Researcher: The target is a GNAT family acetyltransferase from Desulfuromonadia. The site spans helices, a strand and loops, and includes several arginines.

Target sequence: MPDRNDGLTLALLSGPEVRGVLADLAALRLTIFREFPYLYDGRLDDELNYLEQYATTPEALVATVRDAGRVIGAATGIPLAAEGAELVDPVRTTACRVEEIYYVGELLFYREYRNRGLGLTLLQRIEDAVRRFGNYRYLACATVQRPEDHPARPADYLPIERFLKRTGFAALGDLVTGFTWQELDGEKRYHPMKYWIKQLD

Starting minibinder, 87 residues: MESNNNYDGIENLEDALEDFEELYKRFKKKMKGASPEIKQELDDILEGFKEAAEANKDSPELLVEIFEIYAQKAVELLEKYKEEKKQ

A model of the two together, with the target as the first chain:
């Protein structure tokens, strides 16, 4: 069976070089987050403003996959301490130290490039780089919580939490946070987010 | 983590069987009113998945591809049921 990933190239970017892919990251986010469970009605300016932090924050990382020069997938990471209060403050109620947590913010692929092992590959690239920073004990991420019977849930949808558990993440107790964003129907809604952590060796 | 649907967490036969059984239960619930023929087609998809996954259990890459193929078969069957229900 031919390797589906032939011709793809990976890069791990940091610092000012991240600016060269911010538009590509914005396009990924705007396209993919329209899907369940996010249903996000976003704007390019807002995405570019949000993504600038990856170019200016020490130890922020962007891993990309390219096909013939086109960015078709990406993963992002940043120190948790550099995130907003909504993500940081709930962690302060736990035994974890915020400065020891590295936050994985995105792991995104256009639909035709999914289910090829690329998500795990990019996550491992970020994880290896974070280990080399030397100050982090945990990776963390957060997942959108939706009712099981949500009308937009695809019949073949598997929750990302299965991938997280199989790659070494565990729920951080019942810790939750939330964000408000505009959904595709024009309504702004609050979205609960569950925390997951993975201990680094 | 802002991520999209991903079957790449399937690393072995047990993962594949567990995940597909969960999807099967969801499809079965959505097709509760379906004809015996459509319900049998869904059961045939589950059994076909089990046979193909067992035959390829040593390759996580093939397990993911097989999962994707059979999940799509179930989606197409659900679409067929929905079209027949409209009539």
């Amino acid at each position: 069976m031919p390797d589906r990933n032939d011709g793809l190239t990976l890069a791990l970017l940091s610092g000012p070089e991240v600016r060269g892919v911010l538009a590509d990251l914005a396009a990924l986010r705007l396209t993919i987050f329209r899907e369940f469970p996010y249903l996000y009605d976003g704007r390019l300016d807002d995405e570019l403003n949000y993504l600038e932090q990856y170019a200016t924050t020490p130890e922020a990382l962007v891993a990309t996959v390219r096909d013939a020069g086109r960015v078709i997938g990406a993963a992002t990471g940043i120190p948790l301490a550099a995130e907003g209060a909504e993500l940081v403050d709930p962690v302060r109620t736990t035994a974890c130290r915020v400065e020891e947590i590295y936050y994985v913010g995105e792991l995104l692929f256009y639909r035709e490039y999914r289910n090829r092992g690329l998500g795990l590959t990019l996550l491992q690239r970020i994880e290896d780089a974070v280990r080399r920073f030397g100050n982090y004990r945990y990776l963390a991420c957060a997942t959108v919580q939706r009712p099981e019977d949500h009308p937009a849930r695809p019949a073949d949808y598997l929750p990302i939490e299965r991938f997280l558990k199989r790659t070494g993440f565990a729920a951080l107790g019942d810790l939750v946070t939330g964000f408000t964003w505009q959904e595709l129907d024009g309504e702004k809604r609050y979205h609960p987010m569950k925390y997951w952590i993975k201990q680094l060796d | 983590m802002e991520s999209n649907n991903n079957y790449d967490g399937i690393e072995n036969l047990e993962d594949a069987l567990e995940d597909f059984e969960e999807l099967y239960k969801r499809f079965k619930k959505k097709m509760k009113g379906a004809s015996p023929e459509i319900k049998q087609e869904l059961d045939d998809i589950l059994e076909g998945f089990k046979e193909a996954a067992e035959a390829n259990k040593d390759s996580p890459e093939l397990l993911v591809e097989i999962f994707e193929i059979y999940a799509q078969k179930a989606v197409e069957l659900l679409e067929k049921y929905k079209e027949e229900k409209k009539q």

Modeller: The structures and the direction of every binding change are computed predictions, with no measurement to confirm them.

Researcher: In the binder, what comes of Ser3 to Thr, Val64 to Leu and Glu65 to Ile? Ser3 contacts target Leu107 and Ile160, Val64 meets target Asn115, and Glu65 pairs with target Arg4.

Modeller: Predicted binding is unchanged, so the starting design stays. Thr3 keeps the hydrogen bond to target Leu107's backbone, while Ile65 trades the salt bridge for packing, suggesting that this charge pair is dispensable.

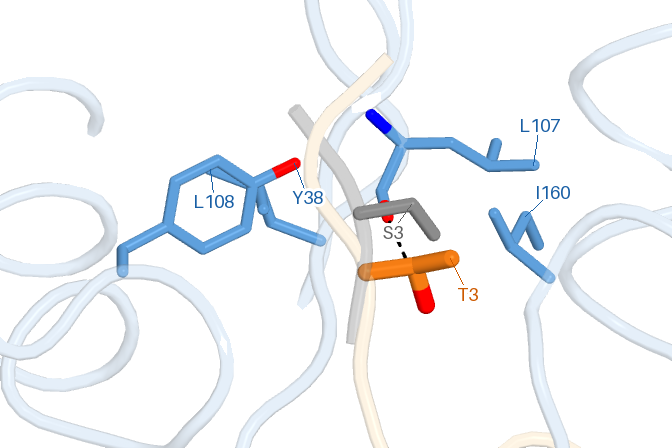
Ser3 to Thr, with the old side chain gray, the new one orange, and target residues including Leu107 and Ile160 blue. In every panel, a dashed line is a polar contact in that particular model; only those that persist from model to model count as bonds in the text.

Researcher: What about Arg26 to Glu, Phe27 to Ile and Lys30 to Ile? Arg26 pairs with target Glu148, Phe27 rests on target Ala155, and Lys30 has no stable contact.

Modeller: This mutant ranks far worse, with no reliable placement on the target. Glu26 may repel target Glu148, though the other changes could contribute.

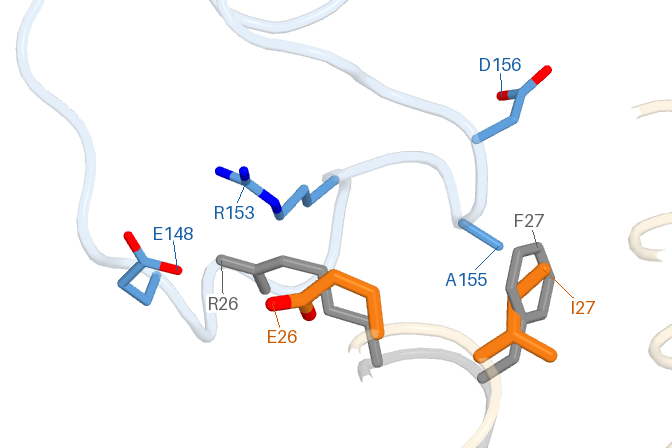
Arg26 to Glu and Phe27 to Ile, with target Glu148, Arg153 and Ala155.

Researcher: And Asp8 to Glu, Phe27 to Ala and Glu68 to Leu? Asp8 hydrogen-bonds to the backbone of target Arg116 and Gly117, Phe27 meets target Ala155, and Glu68 grazes target Arg4 and Asn115.

Modeller: The predicted loss is large and the pose uncertain. Glutamate may be too long for that backbone loop, and alanine gives up aromatic packing, but these effects cannot be separated.

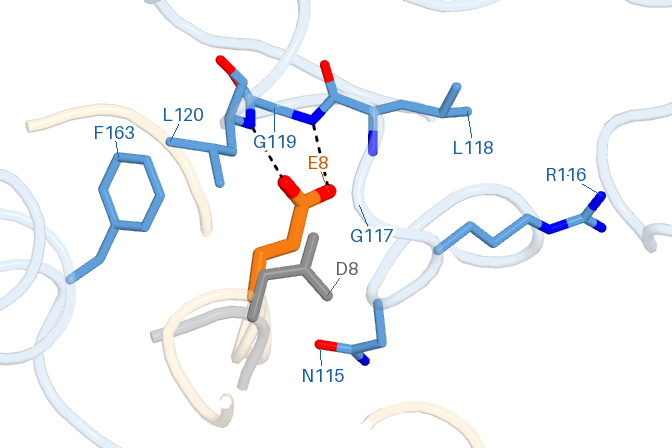
Asp8 to Glu, with target Asn115 through Leu120.

Researcher: How about Glu2 to Leu, Asp15 to His and Ala71 to Leu? The acids pair with target Arg29 and Arg166 respectively, and Ala71 brushes target Asp156.

Modeller: It ranks about the same and is not kept. Leu2 lies against target Leu107 and Cys141, His15 against target Arg166, and Leu71 against target Asp156. Packing may offset the lost salt bridges.

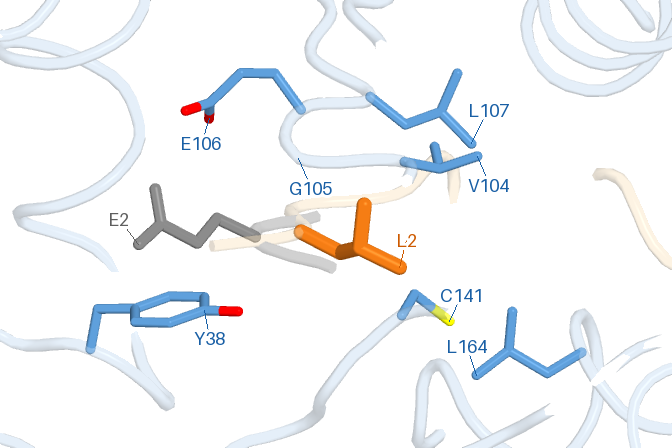
Glu2 to Leu, with target Tyr38, Leu107 and Cys141.

Researcher: What does Tyr7 to Lys do? The tyrosine contacts target Asn115 and Leu158 and hydrogen-bonds to target Asp156's backbone.

Modeller: Predicted binding is reduced, and the pose is unreliable. Lysine probably cannot replace the ring's packing, and it adds positive charge to an arginine-rich site.

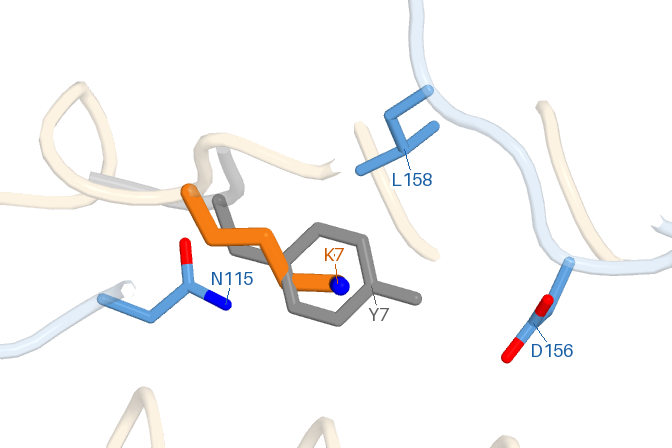
Tyr7 to Lys, with target Asn115, Asp156 and Leu158.

Researcher: Take Glu2 to Lys, Gly9 to Val and Asp19 to Tyr. Glu2 pairs with target Arg29, Gly9 skims target Phe163 and Arg166, and Asp19 bridges target Arg162 and Arg166.

Modeller: That is a far poorer predicted binder, without a dependable pose. Losing two acids that face arginines is a plausible cause, although valine might also strain the binder's loop.

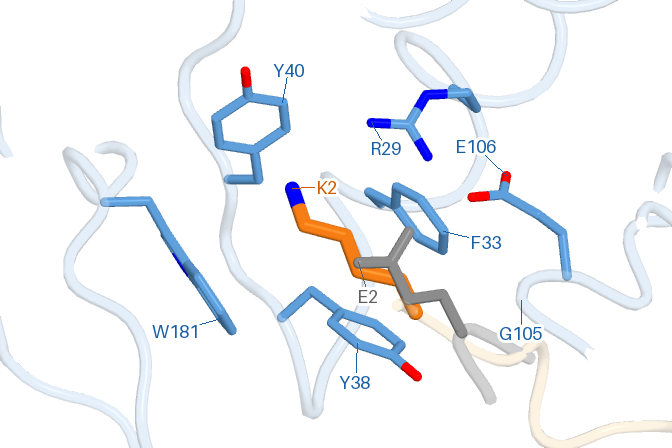
Glu2 to Lys, with target Arg29, Phe33 and Tyr38.

Researcher: And Ile10 to Val, Asp15 to Glu and Glu68 to Lys? Ile10 grazes target Arg166, Asp15 pairs with it, and Glu68 brushes target Arg4 and Asn115.

Modeller: It ranks far worse and cannot be placed reliably. Lys68 might repel target Arg4, but there are no contacts to settle the cause.

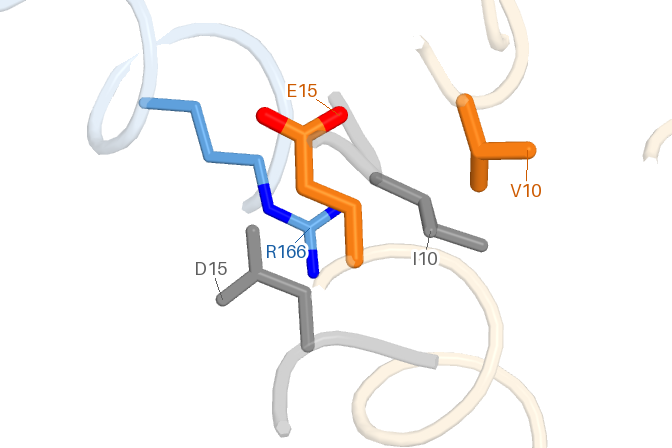
Asp15 to Glu and Ile10 to Val, with target Arg166.

Researcher: What about Glu22 to Tyr, in the binder's first helix? Glu22 forms a salt bridge with target Arg162.

Modeller: The predicted gain is large, making this the best design so far. Tyr22 lies against target Leu158, Pro159 and Arg162 and hydrogen-bonds to target Arg153. Its ring probably suits this partly nonpolar patch better than a carboxylate. The pose also shifts: binder Tyr7 reaches target Phe163, and binder Met1 loses contacts.

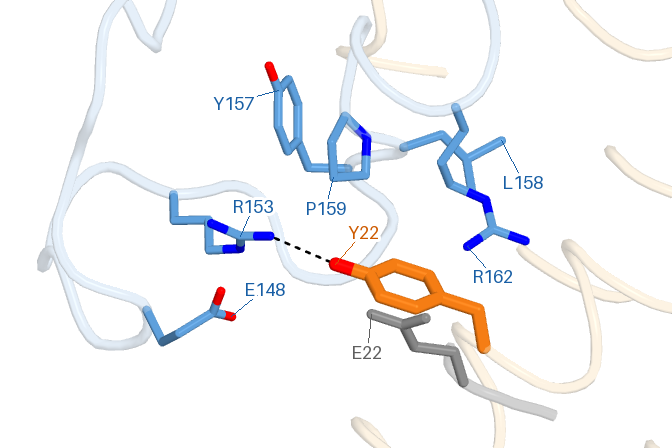
Glu22 to Tyr, with target Arg153, Leu158, Pro159 and Arg162.

Researcher: With Tyr22 carried forward, what does Glu18 to Asp do? Glu18 pairs with target Arg166, and its backbone hydrogen-bonds to target Arg162.

Modeller: Predicted binding is unchanged, so Glu18 stays. Asp18 forms salt bridges with both arginines, but the added pairing brings no evident benefit.

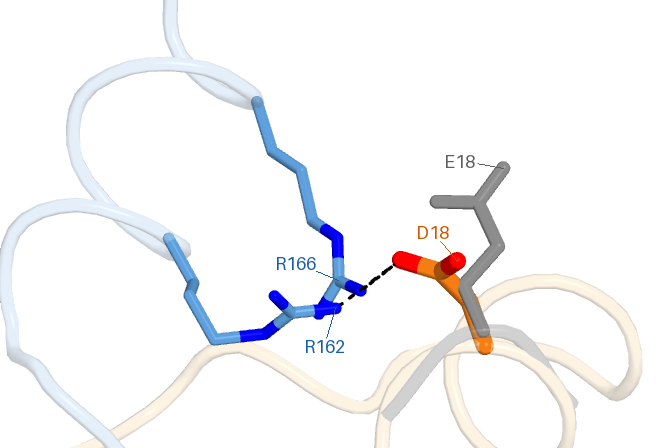
Glu18 to Asp, with target Arg162 and Arg166.

Researcher: Consider Glu11 to Lys, Tyr22 to Glu and Pro60 to Leu. Glu11 skims target Gly117 and Leu120, Tyr22 covers the patch around target Pro159, and Pro60 grazes target Arg4.

Modeller: These changes are expected to reduce affinity sharply. The pose shifts, Lys11 reaches target Arg166's backbone, and neither Glu22 nor Leu60 holds a contact. Losing the tyrosine is the likeliest cause, given its effect alone.

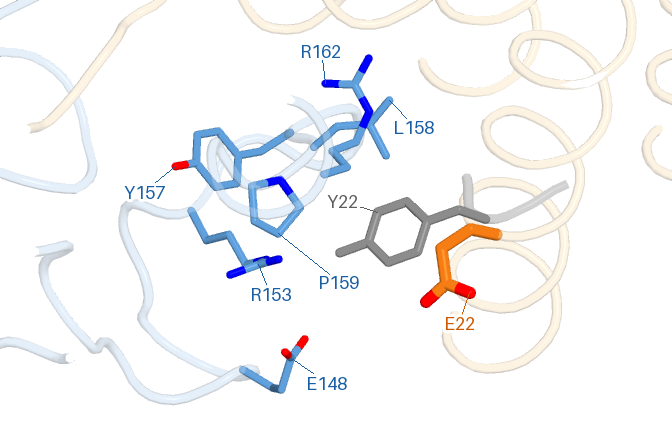
Tyr22 to Glu, with target Leu158, Pro159 and Arg162.

Researcher: What of Asn4 to Glu, Ile69 to Glu and Ala71 to Lys? None has a stable target contact in the best design so far.

Modeller: Predicted binding is improved, and all three are kept. Lys71, in the third helix, forms a salt bridge with target Asp156. Glu4 meets target Ile160, Glu69 has no lasting contact, and binder Lys30 now touches target Ala155. The charge pair may help, but its share is unknown.

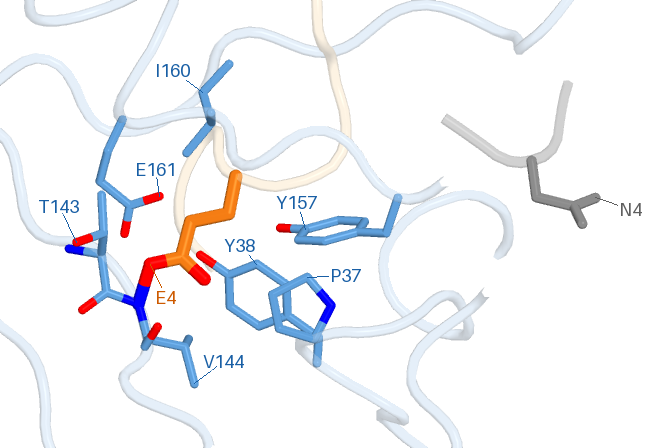
Asn4 to Glu, with the old binder laid onto the new pose and target Tyr157 and Ile160.

Researcher: And Glu18 to Asp with Lys30 to Leu and Asp43 to Glu? Glu18 contacts target Arg162 and Arg166, Lys30 rests on target Ala155, and Asp43 has no regular partner on the target.

Modeller: This mutant ranks better and becomes the best design so far. Asp18 bridges both arginines, Leu30 sits against target Ala155, and Glu43 stays out of the interface. Asp18 alone made no difference earlier, so leucine's nonpolar match to alanine may matter, though it is not isolated.

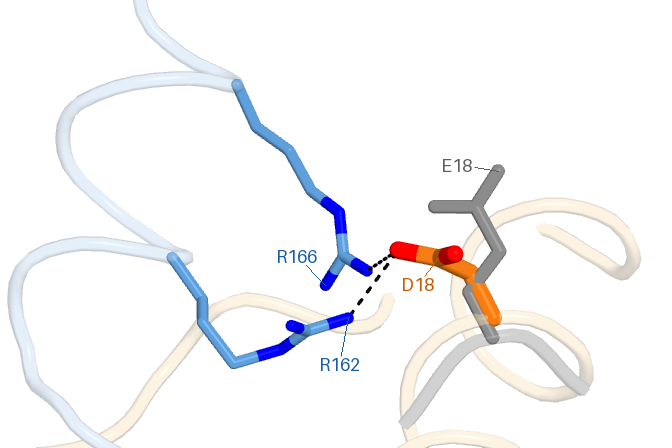
Glu18 to Asp, beside target Arg162 and Arg166.

Researcher: How does Ala74 to Met fare? Ala74 makes no lasting target contact.

Modeller: It ranks about the same and is set aside, presumably because methionine does not engage the target either.

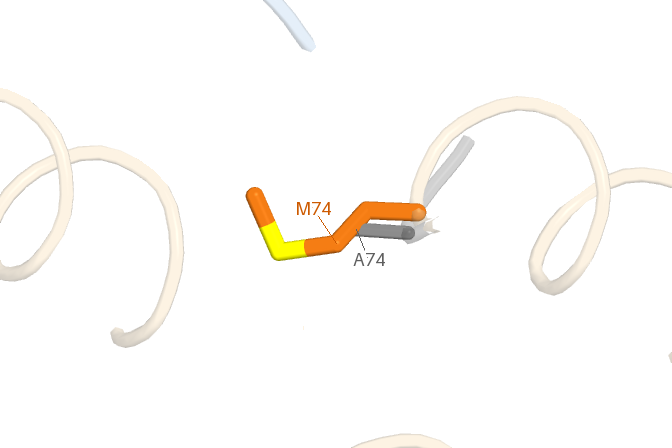
Ala74 to Met, with no target residue close enough to draw.

Researcher: What about Ser3 to Asn, Asn5 to Phe and Lys71 to Trp? Ser3 now touches target Pro154, Asn5's backbone hydrogen-bonds to target Arg114, and Lys71 pairs with target Asp156.

Modeller: Predicted binding is greatly reduced. Asn3 reaches target Tyr38, and Phe5 nestles among nonpolar target residues including Val104, Leu107 and Ile160. However, Trp71 cannot form the salt bridge, and binder Phe67 and Val75 lose their packing. Those losses may outweigh the new contacts.

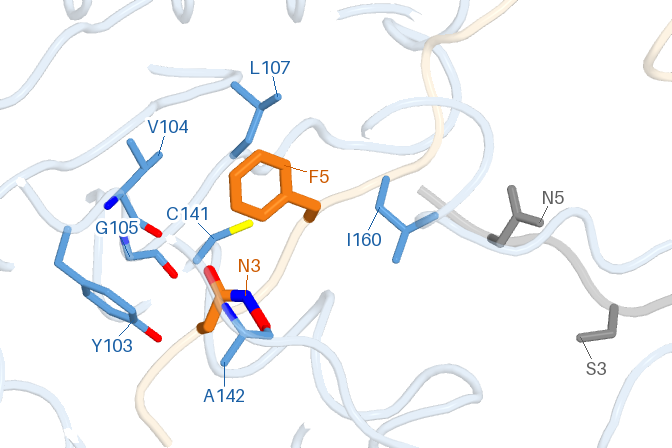
Ser3 to Asn and Asn5 to Phe, with the old binder laid onto the new pose and target Val104, Leu107 and Ile160.

Researcher: And Glu4 to Asn, Glu11 to Lys and Pro60 to Leu? Glu4's backbone now hydrogen-bonds to target Arg114, while Glu11 and Pro60 brush target Leu120 and Arg4 respectively.

Modeller: There is no clear predicted gain or loss, so none is kept. Asn4 meets target Glu35 and Pro154, Lys11 meets target Leu120, and Leu60 holds no contact. Tolerance of Lys11 and Leu60 here supports attributing the earlier loss to removing Tyr22.

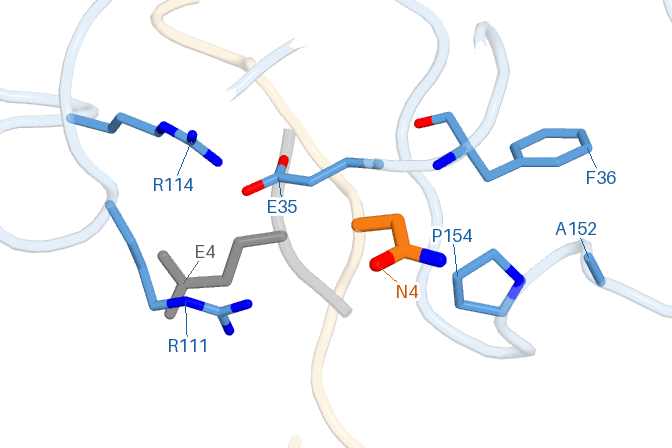
Glu4 to Asn, with target Glu35, Arg114 and Pro154.

Researcher: Which design is best overall?

Modeller: The one carrying Glu4, Asp18, Tyr22, Leu30, Glu43, Glu69 and Lys71. It ranks far better than the start, with a confidently predicted interface.

Final sequence: MESENNYDGIENLEDALDDFEYLYKRFKKLMKGASPEIKQELEDILEGFKEAAEANKDSPELLVEIFEEYKQKAVELLEKYKEEKKQ

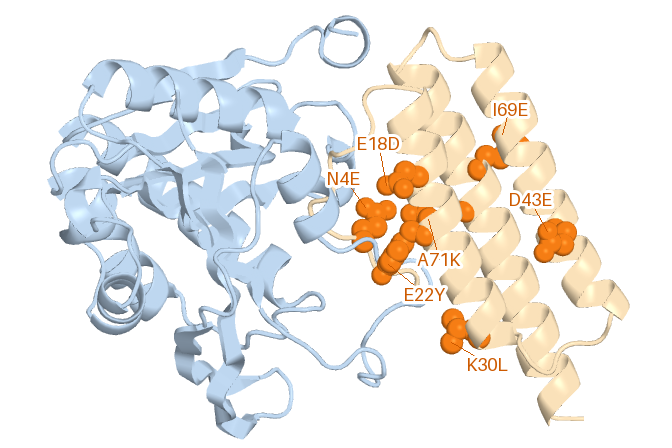
The final complex, with the target pale blue, the binder pale orange, and side chains that differ from the start as orange spheres.

Researcher: What does this target want from a binder?

Modeller: The predictions most clearly favor tyrosines at binder positions 7 and 22, against target Leu158, Pro159 and Arg162. With less certainty, they favor acids at 15, 18 and 19 facing target Arg162 and Arg166, and a short Asp8 against the backbone around target Gly117. They also favor Arg26 opposite target Glu148, Lys71 opposite target Asp156, and nonpolar Phe27 and Leu30 on target Ala155. They disfavor replacing either tyrosine with a charged residue, placing like charges face to face, and adding hydrophobic bulk at the expense of the third helix's contacts.